Q: How can an antibody grip a surface where hydrophobic strand residues lie between a highly charged loop and an arginine-bearing helix? The target is a BrnT family toxin from Pseudomonadota.

Target sequence: MEIEFDSDKRDKTLTERGMDFARAGEVFAGRHFTAEDTREDYSEPRHITVGKLDGRMVVMVWTPRGEARRIISMRKANEREQARYAHRLD

Starting antibody Fv: VH: EVQLVQSGAEVKKPGSSVKVSCKASGGSFSESVFSWVRQAPGQGLEWMGGILHSFDATNYAQKFQGRVTITADESTSTAYMELSSLRSEDTAVYYCARRDTGSVKPEAAVISWGQGTLVTVSS VL: NFMLTQPHSVSESPGKTVTISCTRSSGSIGIRYVYWYQQRPGSAPTTVIYRDSYRPSGVPDRFSGSIDSSSNSASLTISGLKTEDEADYYCQSFGGGLVDLVFGGGTKLTVL

The predicted pose of the binder on its target:
């Protein structure tokens, strides 16, 4: 699986949140679940994945680019999400 | 290959309830959106609501809020739609439809439709 | 939310080309995928276009889908019309929730 991203946005997210888009492949390789994110008006349709990175529940937004996955955002799951989804990642 | 098999036709009296089942095979049940769409005679497709089990997400069209309940049973790979307080205008064919949102494979994005369940509400 | 508006009916002769429009009332048509369904009388709908422009396996290449941002619409185009194409056609897009769907009102295609 190839991972793509905007390098400036990756660097900003890494600096501000400690989350590295380049490691998204590790999230996809572990326990995770995905849905198409139809909730917001984006310039292109997006997917949301809940999984883990370094034992922390993370939420990623991404879009398919052929066989690659372009990472748009990555953040730590909030407390409600962690409580709601923990059992699905065990 | 994804297949959806719905429960059989029902004849109901006004004021009663109906529960329609939709058994799925293939794909990921918990990462699929199951949608319930009805069609009254001579009318178009009308979305009633849907469920995405993995995200614990359920929503209903405003028109049916308070009368419809949509549930999923992962252990049997079956989605359910229950419509209460039935009226004659609820006479329709009720369809389930499935979209596998957990896969990026092109064929997974194709929405599969069940065969439909005729519900007739008459006294 | 938004509405998807389709013509009530269209007709055209065998061998010709027809285009069925699907106009979004608010927000950009291009933000969310558009699907197209064919429904023959007495049958369940079947998908003929997914994700704006892709055809499922088994759907003839004379079926095509497109998006026109200037008119804020999606279109289903059927070339080389056959009598078997006579059916109702629905467009569908996605609402603001994870499970929300929005259907167009449907278009009856008559092949004369």

A: It has to cover nonpolar surface while compensating any polar groups it takes out of water. All structures and outcomes here are computed, with no experimental confirmation. Numbering runs sequentially along each chain, without an antibody scheme.

Q: Does the heavy-chain V104P design retain less predicted affinity than the start?

A: No, it holds more and becomes the current lead. Valine at this CDR-H3 position rests against target W62, while proline also reaches target P64. Its compact ring probably fits both neighbours and may stiffen the loop.

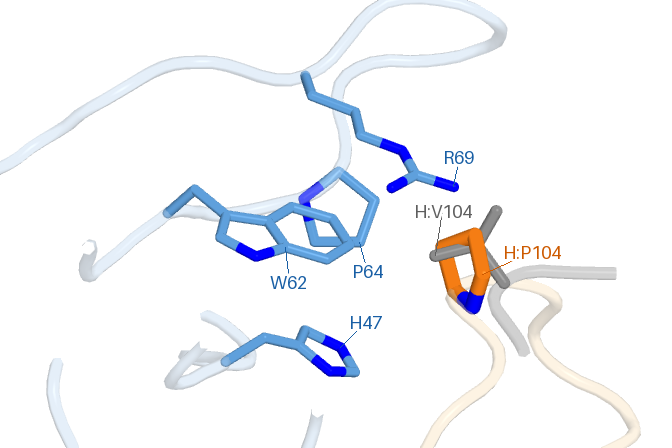
Heavy-chain V104P near target W62 and P64, with the old side chain gray, the new one orange and target residues blue. Throughout, dashed lines are the polar contacts of just the one model drawn; only those that persist from model to model count as bonds in the text.

Q: With heavy-chain D56L, would you expect a stronger or weaker binder?

A: Neither; the prediction is comparable, so aspartate stays. This CDR-H2 residue trades a salt bridge with target R88 for packing against target R84, keeping its backbone hydrogen bond to the latter. The new packing may offset the lost bridge and some lost packing nearby.

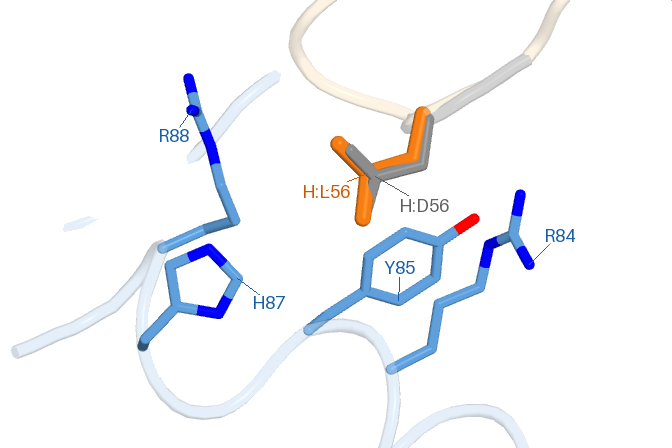
Heavy-chain D56L beside target R84 and R88.

Q: What does heavy-chain P104H do to the modelled strength of the complex?

A: It weakens it. Histidine keeps target W62 and hydrogen-bonds to target R69, but gives up target P64. Heavy-chain F55 also stops packing against target Y85. The added polar contact apparently cannot repay these losses.

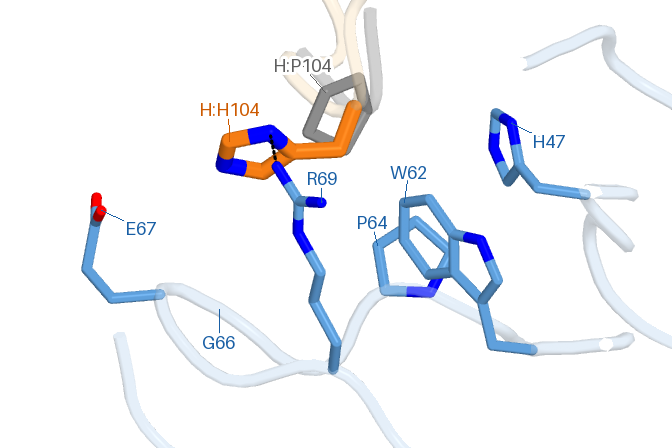
Heavy-chain P104H among target W62, P64 and R69.

Q: Is heavy-chain S54A predicted to retain less affinity than the current lead?

A: No, more, and it is carried forward. Either residue in CDR-H2 touches target F33 and bonds through its backbone to target R88. Heavy-chain L52 gains contact with target A35 while other contacts lapse, so the cause is unclear.

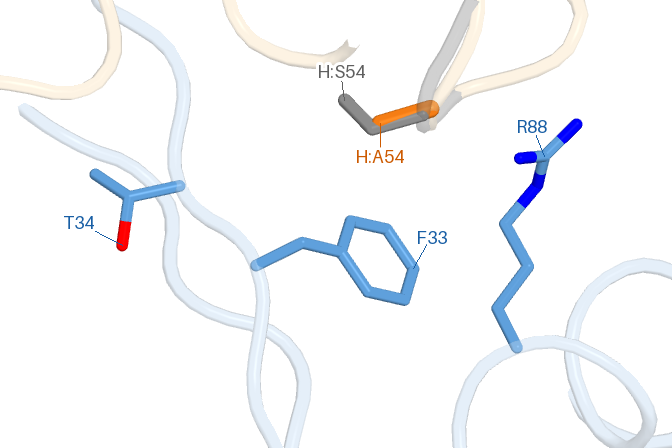
Heavy-chain S54A with target F33, T34 and R88.

Q: Would light-chain L98V give a stronger or weaker binder?

A: Weaker, by prediction. Leucine in CDR-L3 lies against target R39, whereas valine only grazes that loop. Arginine offers a nonpolar stem, which valine may be too short to cover.

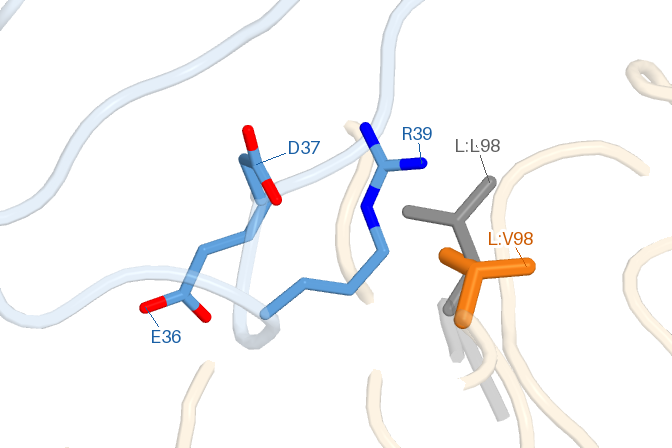
Light-chain L98V near target E36, D37 and R39.

Q: How does light-chain R51K affect the strength of the complex?

A: It is predicted to weaken it greatly. The CDR-L2 arginine forms a salt bridge with target E36 and leans on target P45, but lysine makes no lasting contact. New bonds from light-chain R32 to the target's charged loop do not compensate. Positive charge alone seems insufficient.

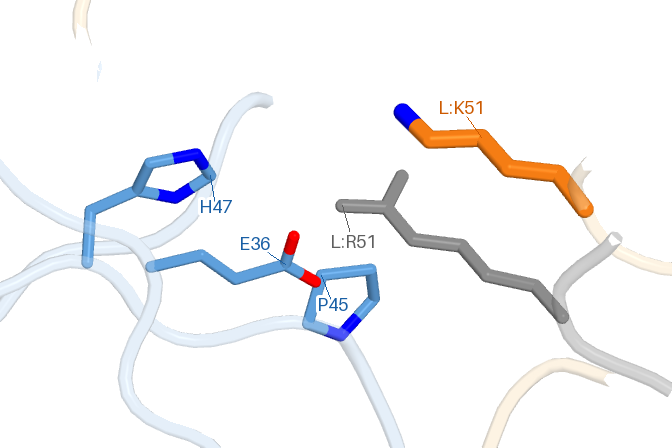
Light-chain R51K with target E36, P45 and H47.

Q: Does the light-chain F94A design retain less affinity?

A: Yes, its computed affinity is lower. The CDR-L3 ring covers target T38, which alanine hardly reaches. Heavy-chain E31 also loses its hold on target T34 as contacts shift elsewhere, so the ring may help seat the whole antibody.

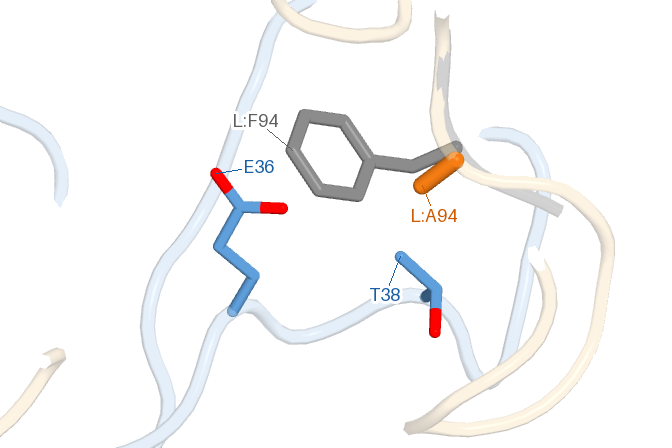
Light-chain F94A near target E36 and T38, with the old binder laid onto the new pose.

Q: Would you call heavy-chain P104L a stronger or weaker binder?

A: Much weaker, as modelled. Leucine keeps target W62 but exchanges target P64 for R69, and the backbone pairing between heavy-chain T101 and target E36 disappears. Proline may support a loop shape that leucine does not.

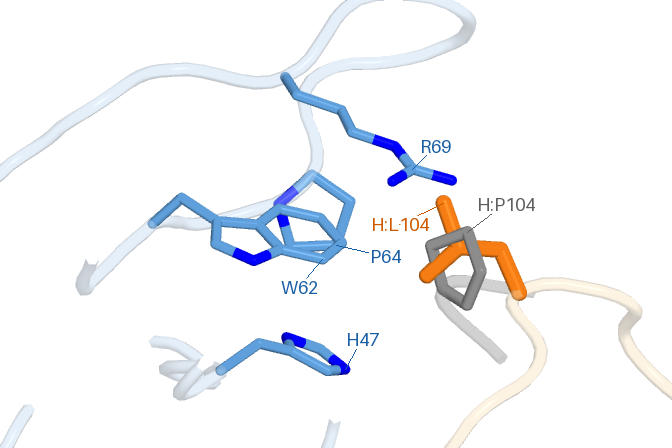
Heavy-chain P104L among target W62, P64 and R69.

Q: What does heavy-chain A54F do to the complex?

A: Predicted binding falls sharply. Alanine sits against target F33, and a bulky ring may not fit there. That remains a guess, because this design yields no reliable binding arrangement to inspect.

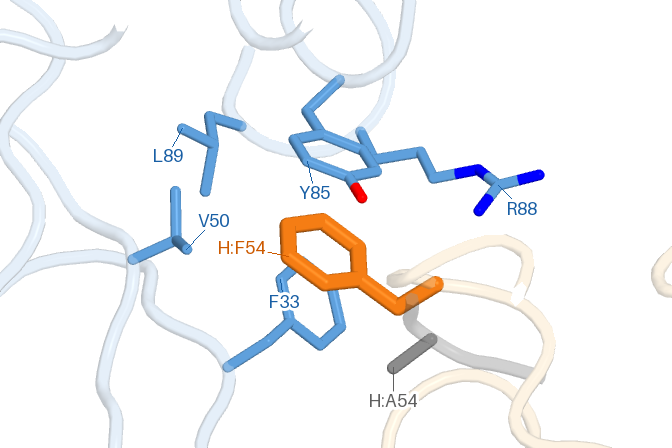
Heavy-chain A54F with target F33, Y85 and R88.

Q: Does heavy-chain P104F leave less affinity than the current lead has?

A: Yes, less is predicted. Phenylalanine spreads over target T34, H47, W62 and R69, yet misses target P64. Where this side chain sits appears to matter more than how much it touches.

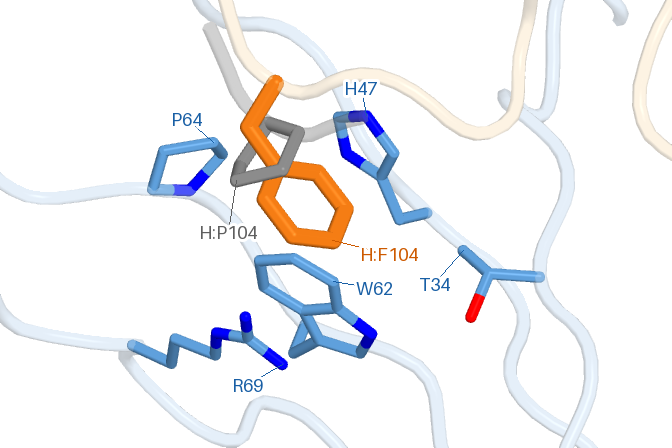
Heavy-chain P104F among target T34, H47, W62, P64 and R69.

Q: If heavy-chain E31D is made, is the binder stronger or weaker?

A: Far weaker in the prediction. Glutamate in CDR-H1 contacts target F33 and T34 and hydrogen-bonds to the latter's backbone. Aspartate keeps only target F33. Being a methylene shorter, it probably cannot deliver its carboxylate to that backbone.

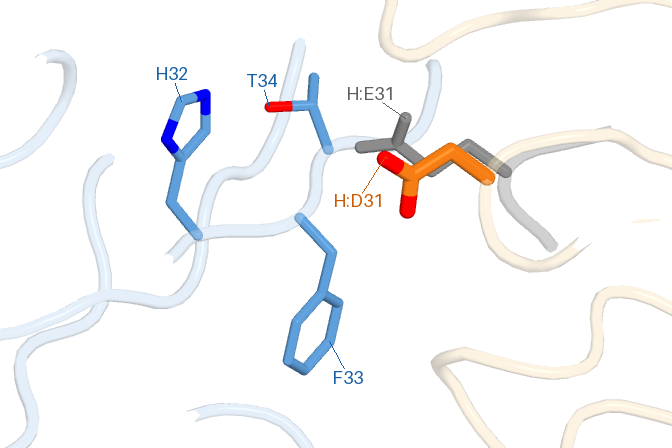
Heavy-chain E31D beside target H32, F33 and T34.

Q: What does light-chain G97S do to the computed strength of the complex?

A: It strengthens it, and serine joins the current lead. Both residues merely brush target T38 and R39 from CDR-L3. However, light-chain L98 now meets target D37, and heavy-chain H53 packs against target R88. The benefit may be indirect, perhaps from a less flexible loop.

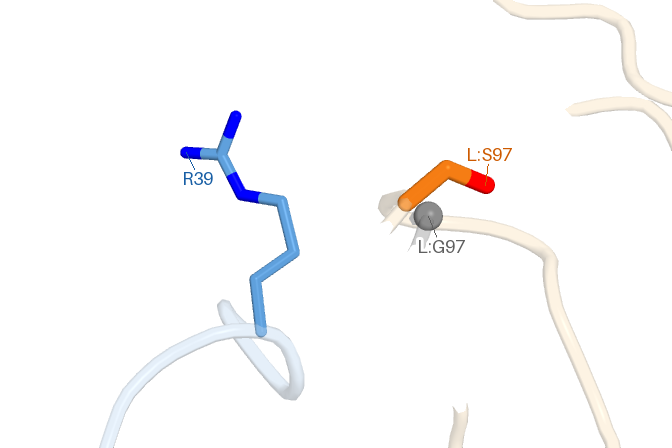
Light-chain G97S near target R39.

Q: Does the heavy-chain L52I design retain less affinity?

A: Yes, far less is expected. Leucine in CDR-H2 only skims target A35, and the isoleucine design cannot be placed on the target with confidence. Branching near the backbone might distort the loop, but the contacts do not explain the drop.

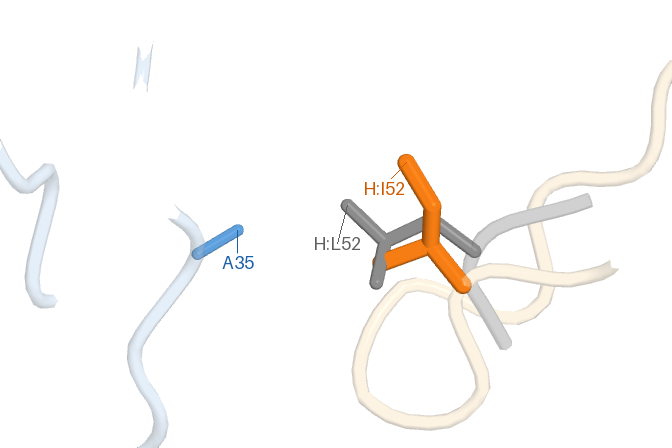
Heavy-chain L52I beside target A35.

Q: Would heavy-chain A54S/T101S together with light-chain I31S bind more strongly or more weakly?

A: More strongly, by prediction, and all three are kept. Heavy-chain position 54 returns to serine with unchanged contacts. In CDR-H3, heavy-chain S101 keeps its contact with target A35 and its backbone pairing with target E36, but replaces packing on that glutamate with a side-chain hydrogen bond to its backbone. In CDR-L1, light-chain S31 swaps packing on target D41 for a bond between their backbones. The backbone of heavy-chain S103 also bonds to target H47. Smaller side chains may allow a closer approach, though no single mutation can take the credit.

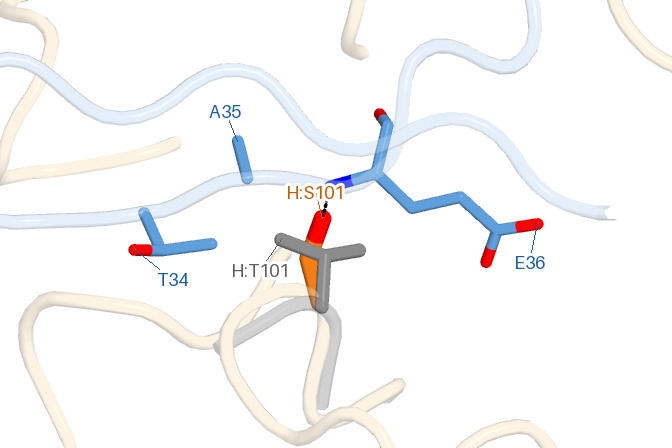
Heavy-chain T101S alongside target T34, A35 and E36.

Q: What effect does heavy-chain E31W have on the complex?

A: It weakens it greatly in the model. Tryptophan still meets target F33 but loses the hydrogen bond to the target T34 backbone, and heavy-chain P104 slips off target P64. As with aspartate, touching the phenylalanine does not seem to be enough.

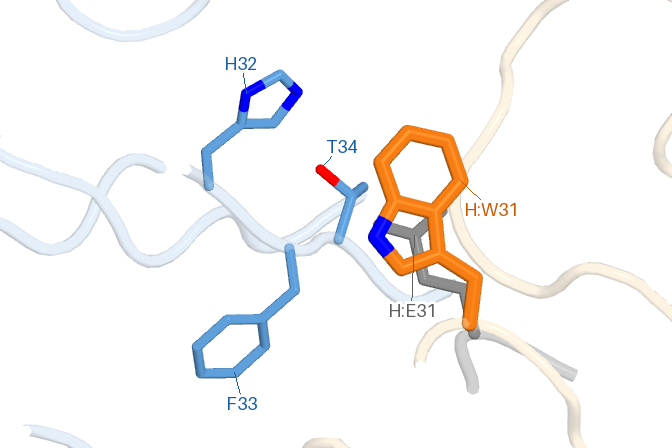
Heavy-chain E31W beside target H32, F33 and T34.

Q: Does light-chain R51S retain less predicted affinity than the current lead?

A: Yes, much less. Serine keeps neither the salt bridge to target E36 nor the contact with target P45. Together with the lysine result, this suggests a need for arginine's reach and flat, charged tip.

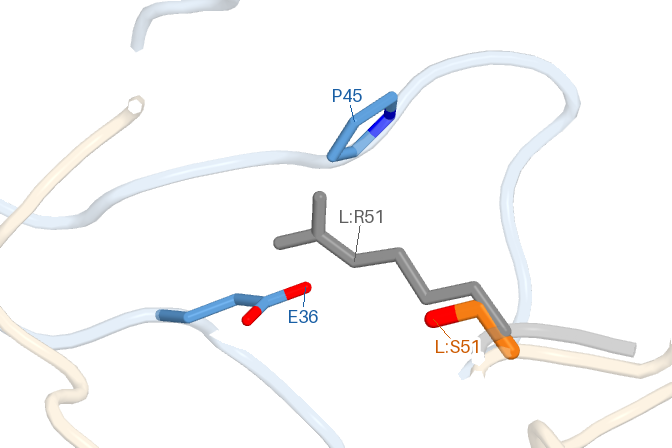
Light-chain R51S near target E36 and P45.

Q: Which design ranks best overall?

A: The one carrying heavy-chain T101S/V104P and light-chain I31S/G97S. Its predicted binding is far better than the start's, and its interface is modelled with confidence.

Its sequence: VH: EVQLVQSGAEVKKPGSSVKVSCKASGGSFSESVFSWVRQAPGQGLEWMGGILHSFDATNYAQKFQGRVTITADESTSTAYMELSSLRSEDTAVYYCARRDSGSPKPEAAVISWGQGTLVTVSS VL: NFMLTQPHSVSESPGKTVTISCTRSSGSIGSRYVYWYQQRPGSAPTTVIYRDSYRPSGVPDRFSGSIDSSSNSASLTISGLKTEDEADYYCQSFGGSLVDLVFGGGTKLTVL

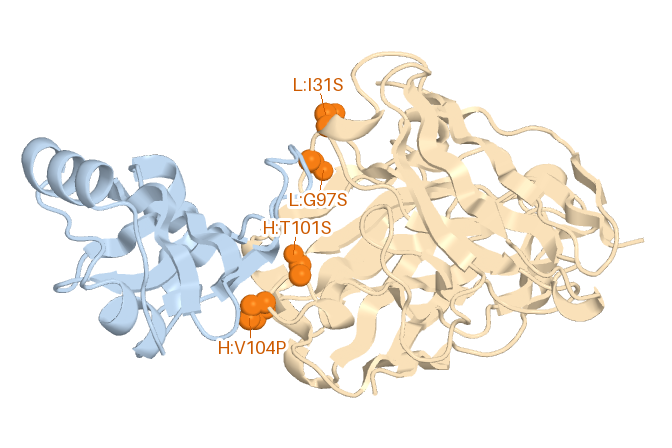
The whole final complex, with the target pale blue, the binder pale orange and side chains that differ from the start as orange spheres.

Q: What does this target want from a binder?

A: The predictions favor polar side chains with the reach to meet their partners: heavy-chain E31 for the target T34 backbone, and light-chain R51 for target E36. They favor proline at heavy-chain 104 against target W62 and P64, and sizeable hydrophobic residues, light-chain F94 and L98, over target T38 and R39. Serine suits light-chain 97 and, within a combined change, heavy-chain 101 and light-chain 31.

Heavy-chain F55 covers the hydrophobic patch around target F33, I48 and V50, and heavy-chain R99 pairs with target E36, though neither is varied here. Heavy-chain 56 tolerates aspartate or leucine.

The predictions disfavor bulk at heavy-chain 54, isoleucine at heavy-chain 52 and larger replacements for the heavy-chain 104 proline. They also warn against assuming that a similar residue will serve, since at heavy-chain 31 and light-chain 51 even a mutation that keeps the charge costs much of the predicted affinity.